Scientist: The target is a thioesterase from Curtobacterium.

Its sequence: MTIDEYPFTRSYPTRWNDNDMFGHVNNTIYYSAMDNAATYWFREVAGLDPFTSDWIAVLVSSSCHFVESAVWPDVIEVGMRSKRVGTTSLAWEFGLFRQADGALLATGEFVHVVIDREGARRPTAVPAELRELVTSMMTVPA

The starting minibinder: GSYYMKHDPFKYLPLLQFEGIAKKNPDGKLTKDQLEEVVEWLIIVLKDIQDENYDERSAALLAMADAVGEDGITYEAFAAFFASQ

Folding the sequences together gives this model.
């Protein structure tokens, strides 16, 4: 498993303050790295404007399998790809790699539900344009 | 080591919806009809995300909505239901 298996990637530099008292990056940093990548994708690729868009994505499920600890000043390369597009849900897969040597640090999964931004905040069908973008995220372009 | 972090859809989604609806009501409550619509929505989400407790959770939601009378439901009673799930 390598970063090349992911159509979308984000770098997440570790910070000195991310280390715990034993010299390892706190395991919550991997969740932050995945959330940063997903938030960037929704806002900058899918065009979600939190103030004007008719919909938002709400995180309803996440998991993370730790393989190896990061250490400051490691840079984490976050790979993100689509696993499944439901009627109202988006399932994502993540691979987290150390930039310097390509070592797998962790894998993860997020599931978001698309809801209307105002009113009753009820689920809505994944908009057609969003569905097309997420579907293109299932594979790496040839 | 490996470990798993899981979030529960019943932790956040129902309370967000309550707040969005109830703030428009003069008494800050959901009416019975509004609660029934919220429950219908939550059951749809549970099915779409393939929640492993779908049958039990959907039955509990329907029972709660049936038990609420014409006076509606307060935030406190609504939140207590989801805290017990």
């Amino acid at each position: 498993m390598t970063i090349d298996e992911y159509p979308f990637t984000r770098s997440y530099p570790t910070r000195w303050n991310d280390n715990d008292m034993f010299g390892h990056v706190n395991n919550t940093i991997y969740y932050s790295a995945m959330d940063n990548a997903a938030t960037y994708w929704f806002r900058e690729v899918a065009g979600l404007d939190p103030f004007t868009s008719d919909w938002i994505a709400v995180l309803v499920s996440s998991s993370c399998h730790f393989v190896e600890s990061a250490v400051w000043p490691d840079v984490i390369e976050v790979g993100m790809r689509s696993k499944r597009v439901g009627t109202t849900s988006l399932a994502w897969e993540f691979g987290l790699f150390r930039q310097a040597d390509g070592a797998l640090l962790a894998t993860g999964e997020f599931v978001h539900v698309v809801i209307d931004r105002e009113g009753a905040r009820r689920p809505t069908a994944v908009p057609a344009e969003l569905r097309e973008l997420v579907t293109s995220m299932m594979t790496v372009p040839a | 080591g490996s470990y798993y972090m899981k979030h529960d859809p019943f932790k956040y989604l129902p309370l967000l919806q309550f707040e969005g609806i109830a703030k428009k009501n003069p008494d800050g409550k959901l009416t019975k009809d509004q609660l029934e619509e919220v429950v219908e929505w939550l059951i749809i989400v549970l099915k779409d995300i393939q929640d492993e407790n779908y049958d039990e959770r959907s039955a509990a939601l329907l029972a709660m909505a049936d038990a609420v009378g014409e006076d509606g439901i307060t935030y406190e009673a609504f939140a207590a239901f989801f805290a017990s799930q």

Colleague: All the structures and binding outcomes here are computed predictions rather than measurements.

Scientist: The first round puts glutamate in place of Leu62, in the binder's third helix. What happens?

Colleague: It ranks about the same. Neither side chain keeps a contact with the target, so the new charge has no evident partner there. The starting design remains our baseline.

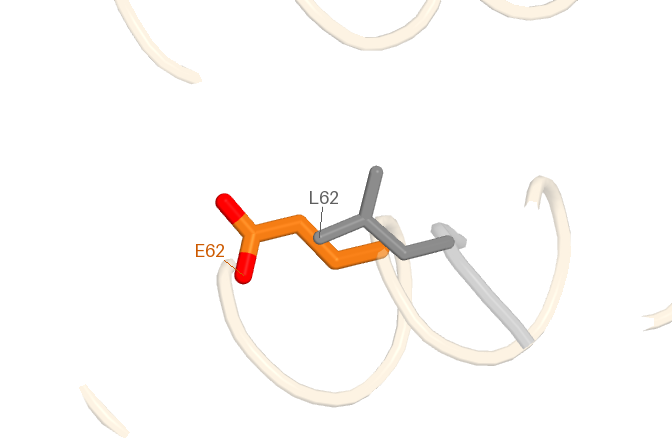
Glutamate in place of binder Leu62, with the old side chain gray and the new one orange; target residues, blue in these close-ups, are too distant to appear here. Only one of the repeated predictions is pictured each time, with dashes for its possible hydrogen bonds; the description keeps to bonds found in a majority of the models.

Scientist: What about glutamate in place of both Tyr4, on the binder's strand, and Pro26, in a loop?

Colleague: The ranking hardly moves, and neither is kept. Position 4 only grazes target Ser63 and Cys64 with either side chain, while position 26 stays off the interface.

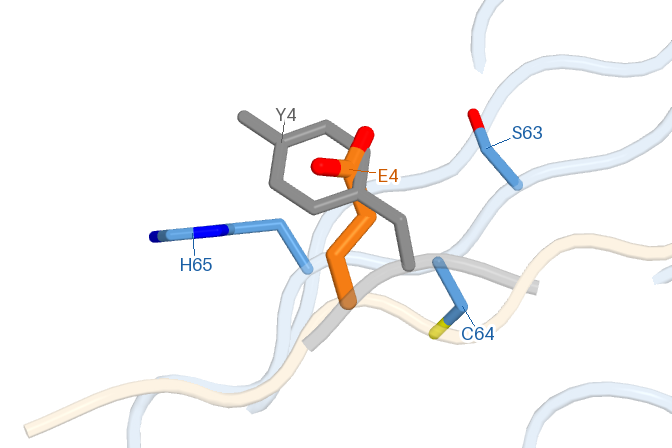
Glutamate in place of binder Tyr4, beside target Ser63, Cys64 and His65.

Scientist: And valine in place of Ile21, in the first helix?

Colleague: That ranks level with the baseline, which stands. Valine is one carbon smaller but still rests against target Ala120, apparently doing the same job. A new hydrogen bond from binder Ser2 to target His65 brings no clear benefit.

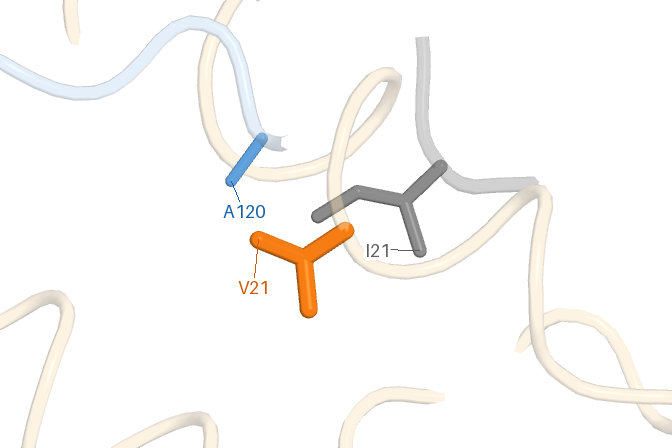
Valine in place of binder Ile21, near target Ala120.

Scientist: In the second helix, how do tryptophan in place of Glu37 and tyrosine in place of Trp41 fare together?

Colleague: They rank worse and are dropped. In the baseline, binder Glu37 forms a salt bridge with target Arg122, and binder Trp41 lies against target Pro123. The variant cannot be placed reliably on the target. Removing the charge or shrinking the ring could be responsible, but the two effects can't be separated.

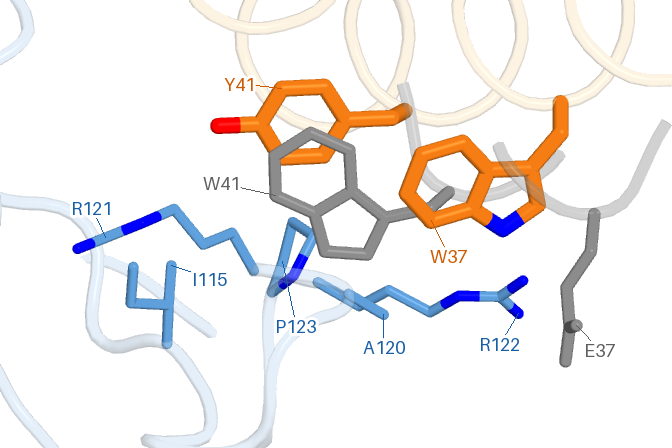
Tryptophan in place of binder Glu37 and tyrosine in place of Trp41, with target Arg122, Pro123 and their neighbors.

Scientist: Next comes asparagine in place of Tyr3, just before the strand, with valine in place of Pro9, where the first helix begins.

Colleague: This pair ranks better and becomes the baseline. Position 3 gives up packing against target Asn27 and Phe66 and just brushes Cys64. Binder Val9, however, packs against target Val60 and makes a backbone hydrogen bond with it, where proline hardly made contact. Binder His7 also gains a hydrogen bond to target Ser62, and binder Leu16 meets target Val58.

Proline lacks a backbone NH, so replacing it plausibly lets the binder pair further along the target's strand. Still, neither mutation is tested alone.

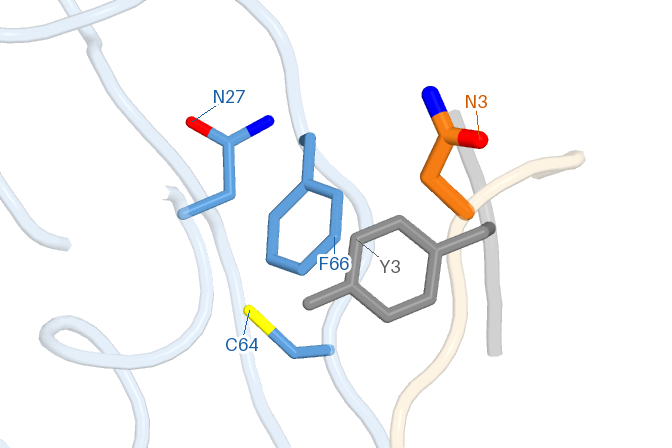
Asparagine in place of binder Tyr3, with target Asn27, Cys64 and Phe66.

Scientist: How does valine in place of Tyr4 do on that baseline?

Colleague: There is no real change in rank, so tyrosine stays. Valine generally suits strands, but it only skims target Ser62, Ser63 and Cys64, much as tyrosine skims the latter two.

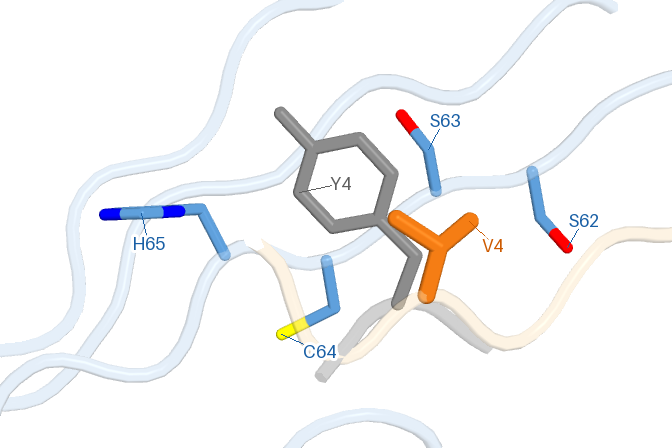
Valine in place of binder Tyr4, alongside target Ser62 through His65.

Scientist: What does proline in place of Lys11 do, early in the first helix?

Colleague: The design ranks better, and proline is carried forward. Neither residue holds a contact with the target, so the effect looks indirect. Binder Asn3 gains a backbone hydrogen bond with target Phe66, while binder Tyr4 and Val9 settle against target Ser63 and Leu59, respectively. In exchange, binder His7 loses contacts with target Leu59, Ser61 and Ser62. Proline restricts the backbone and often fits a helix's first turn, so it may help position the adjoining strand.

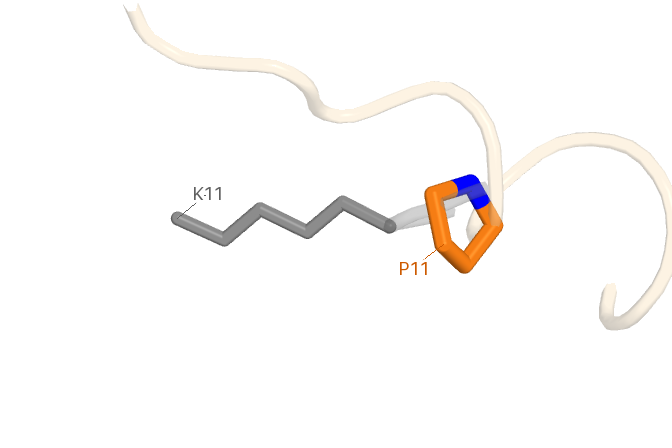
Proline in place of binder Lys11, with no target residue near enough to show.

Scientist: Further along that helix, what about phenylalanine in place of Leu13?

Colleague: It ranks far worse, so leucine stays. Leucine sits against target Val113 and Ile115. Phenylalanine touches both and adds Pro123, while binder Phe10 loses its packing against target Val60. New hydrogen bonds appear elsewhere too, so the contacts don't readily explain the drop. The rigid ring may be a poor shape for this hydrophobic patch.

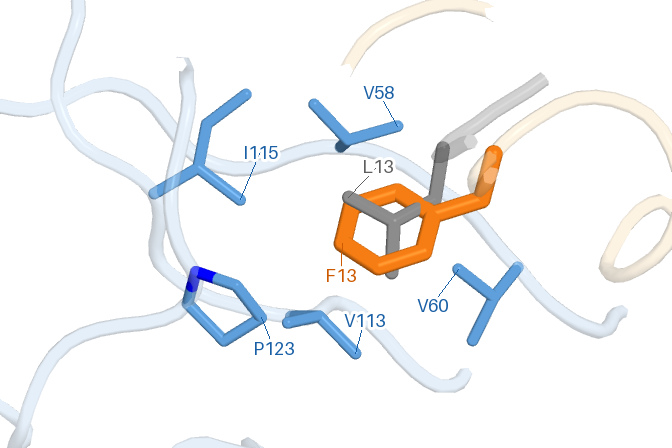
Phenylalanine in place of binder Leu13, among target Val58, Val60, Val113, Ile115 and Pro123.

Scientist: And phenylalanine in place of Met5, on the strand?

Colleague: The two rank about equally, leaving the baseline as it is. Both residues hydrogen-bond to target Cys64 backbone to backbone, which needs no particular side chain.

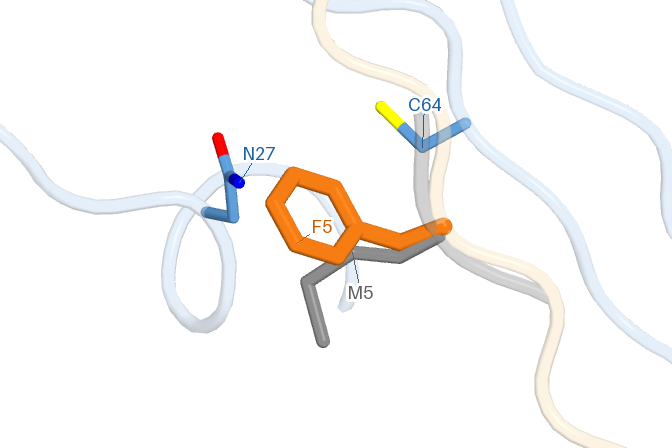
Phenylalanine in place of binder Met5, near target Asn27 and Cys64.

Scientist: This round has glutamine in place of Leu16, in the first helix, and glutamate in place of Gln50, in the loop after the second.

Colleague: Together they rank far worse, and both are discarded. Binder Leu16 packs against target Val58 and Arg121 and has a backbone hydrogen bond to that arginine, whereas glutamine merely grazes target Ala120. Binder Val9 loses target Leu59, and binder Phe10 loses both its packing and its backbone bond with target Val60.

Binder Glu50 does add a salt bridge to target Arg84. I suspect the loss of hydrophobic packing at position 16 outweighs that, though the pair leaves the cause open.

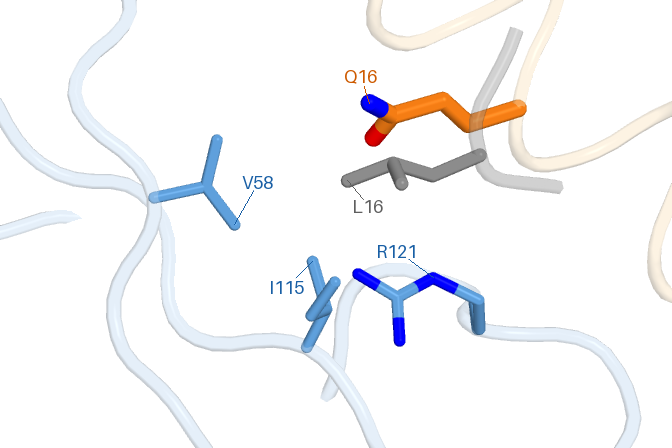
Glutamine in place of binder Leu16, with target Val58, Ile115 and Arg121.

Scientist: What happens with tyrosine in place of Asp8, at the strand's end?

Colleague: That one ranks worse and isn't kept. Either residue makes only glancing contact with target Val60, and binder Met5 gains packing against target Asn27, so the contacts offer no explanation. Aspartate often caps the start of a helix, and it might do so here.

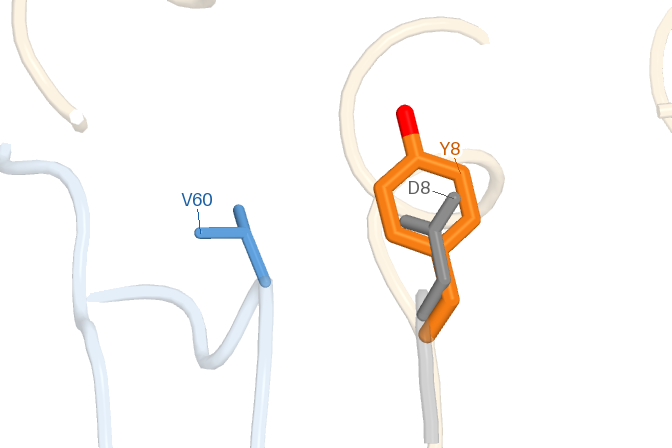
Tyrosine in place of binder Asp8, beside target Val60.

Scientist: How about alanine in place of Gln17, in the first helix?

Colleague: Alanine ranks far worse, so glutamine remains. Binder Gln17 lies against target Arg121, while alanine scarcely reaches that residue or Ala120. Binder Phe10 and Leu13 lose packing against target Val60 and Ile115, respectively, and binder Leu16 loses its hydrogen bond to target Arg121. The longer side chain may help seat this whole helix.

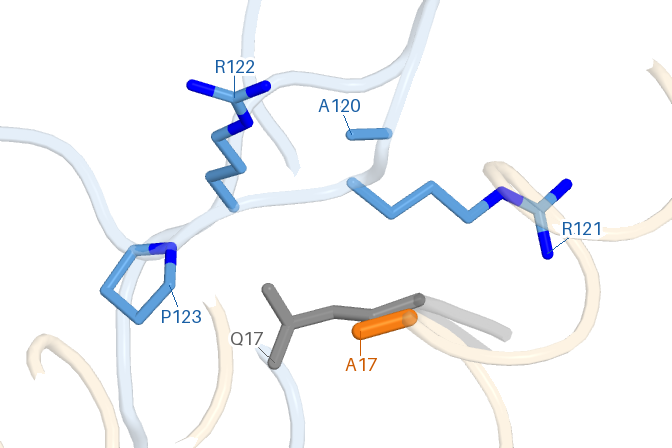
Alanine in place of binder Gln17, with target Ala120 through Pro123.

Scientist: Suppose phenylalanine goes in place of both Leu13 and Glu19 in that helix?

Colleague: The result ranks far worse, and the baseline holds. Binder Phe13 trades target Val113 for Val58, Val60 and Pro123. Binder Phe19 has no lasting contact, where glutamate forms a salt bridge with target Arg121, and binder Leu16 and Gln17 also lose contacts with that arginine. Since Phe13 alone already causes a large drop, we can't tell what the salt bridge is worth.

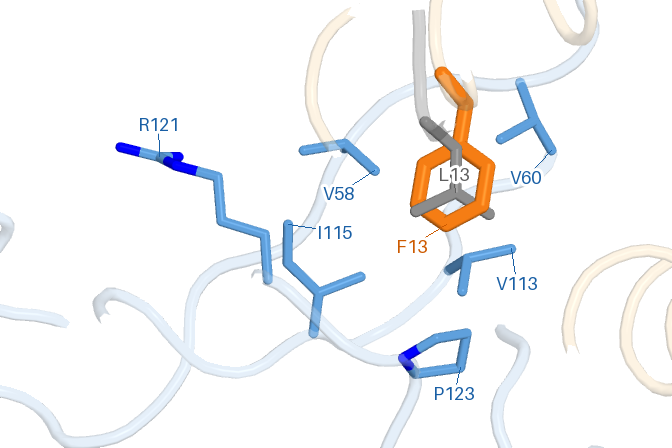
Phenylalanine in place of binder Leu13, with target Val58, Val60, Val113, Ile115, Arg121 and Pro123.

Scientist: Now take glutamine in place of Tyr4, with tyrosine in place of Asp48 in the second helix.

Colleague: That combination ranks far worse and is set aside. In the baseline, binder Tyr4 rests against target Ser63 and His65. Binder Asp48 nestles into a target loop, hydrogen-bonding to the backbone of Thr87, Thr88 and Ser89 and to the serine's side chain. A small carboxylate suits such a cluster of donors, and a bulky ring probably doesn't. The variant's placement is too uncertain to describe its contacts, and either mutation could contribute.

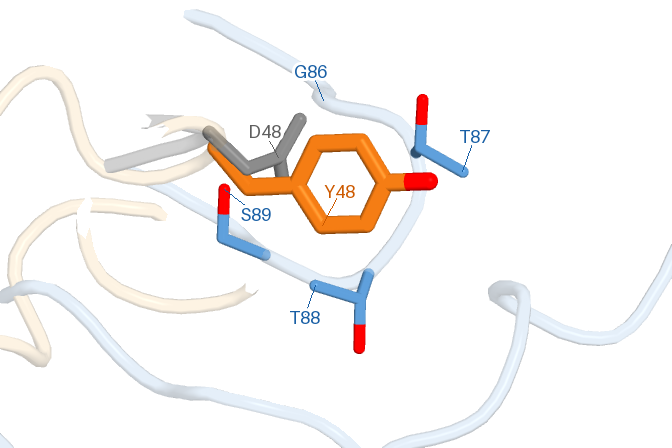
Tyrosine in place of binder Asp48, overlaid on the baseline's pose beside target Gly86 through Ser89.

Scientist: And serine in place of Asp48, by itself?

Colleague: It also ranks far worse, with no dependable binding arrangement, so aspartate stays. This time the position is isolated. Serine can form hydrogen bonds, but it is shorter and uncharged, which suggests the target loop needs the carboxylate's reach, charge or two oxygens.

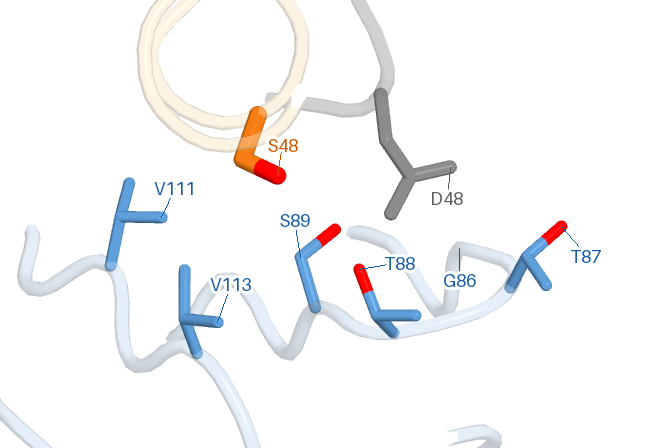
Serine in place of binder Asp48, with target Gly86 through Ser89, Val111 and Val113.

Scientist: Back at the start of the first helix, what about tyrosine in place of Val9?

Colleague: Tyrosine ranks better and joins the baseline. It preserves valine's packing against target Leu59 and Val60 and the backbone bond with Val60. It also extends over target Ser61 and Ser62, hydrogen-bonding to the latter. A ring with a polar tip seems suited to a surface that runs from hydrophobic residues into serines. Binder Phe10 loses its packing against target Val60 here too, so that loss alone is unlikely to explain the earlier drops.

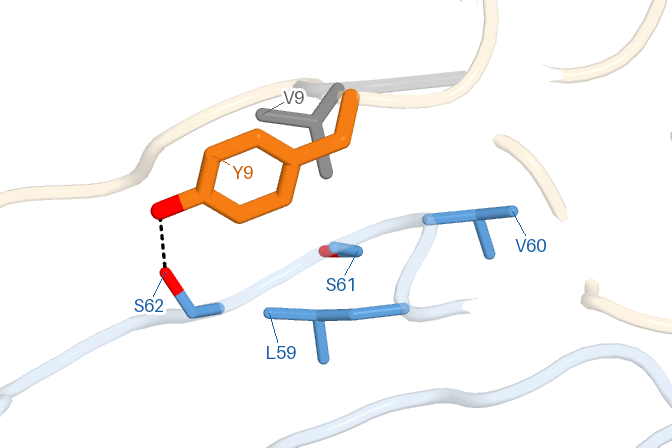
Tyrosine in place of binder Val9, along target Leu59 through Ser62.

Scientist: What does methionine in place of Leu61 do, in the third helix?

Colleague: It leaves the rank essentially unchanged and isn't adopted. Both residues are hydrophobic, and neither keeps in contact with the target.

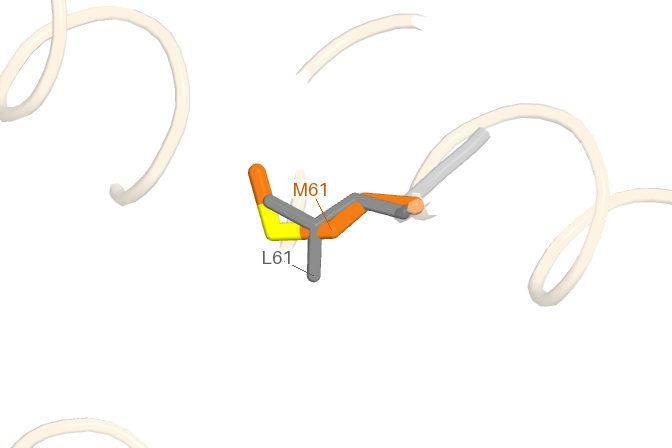
Methionine in place of binder Leu61, with no target residue close enough to draw.

Scientist: Which design is best overall?

Colleague: The one with asparagine in place of Tyr3, tyrosine in place of Pro9 and proline in place of Lys11. It ranks far better than the start, and its interface is predicted with confidence.

Its sequence: GSNYMKHDYFPYLPLLQFEGIAKKNPDGKLTKDQLEEVVEWLIIVLKDIQDENYDERSAALLAMADAVGEDGITYEAFAAFFASQ

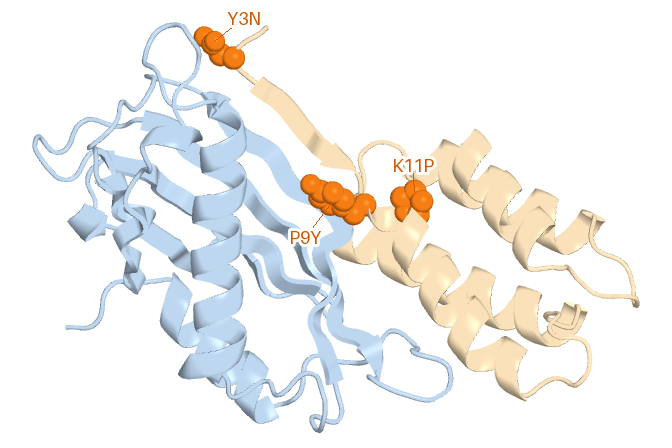
The whole final complex, with the target pale blue, the binder pale orange and side chains that differ from the start as orange spheres.

Scientist: So what does this target want from a binder?

Colleague: The predictions favor backbone pairing along the target strand from Val60 to Phe66, through binder positions 3, 5, 7, 9 and 10. Tyrosine at 9 adds packing and a hydrogen bond, and proline at 11 appears to help indirectly.

They also favor aspartate at binder position 48, facing target Thr87 to Ser89, leucine at 13 against target Ile115, and glutamine at 17 against target Arg121. Binder Leu16 and Trp41 supply packing, while Glu19 and Glu37 pair with the target's arginines. Those four look worth keeping, though they are changed only in double mutations.

The predictions argue against phenylalanine at binder position 13, alanine at 17, tyrosine at 8 and giving up the carboxylate at 48. Positions 4, 5, 21, 61 and 62 tolerate the single mutations tried there, with no expected gain in binding.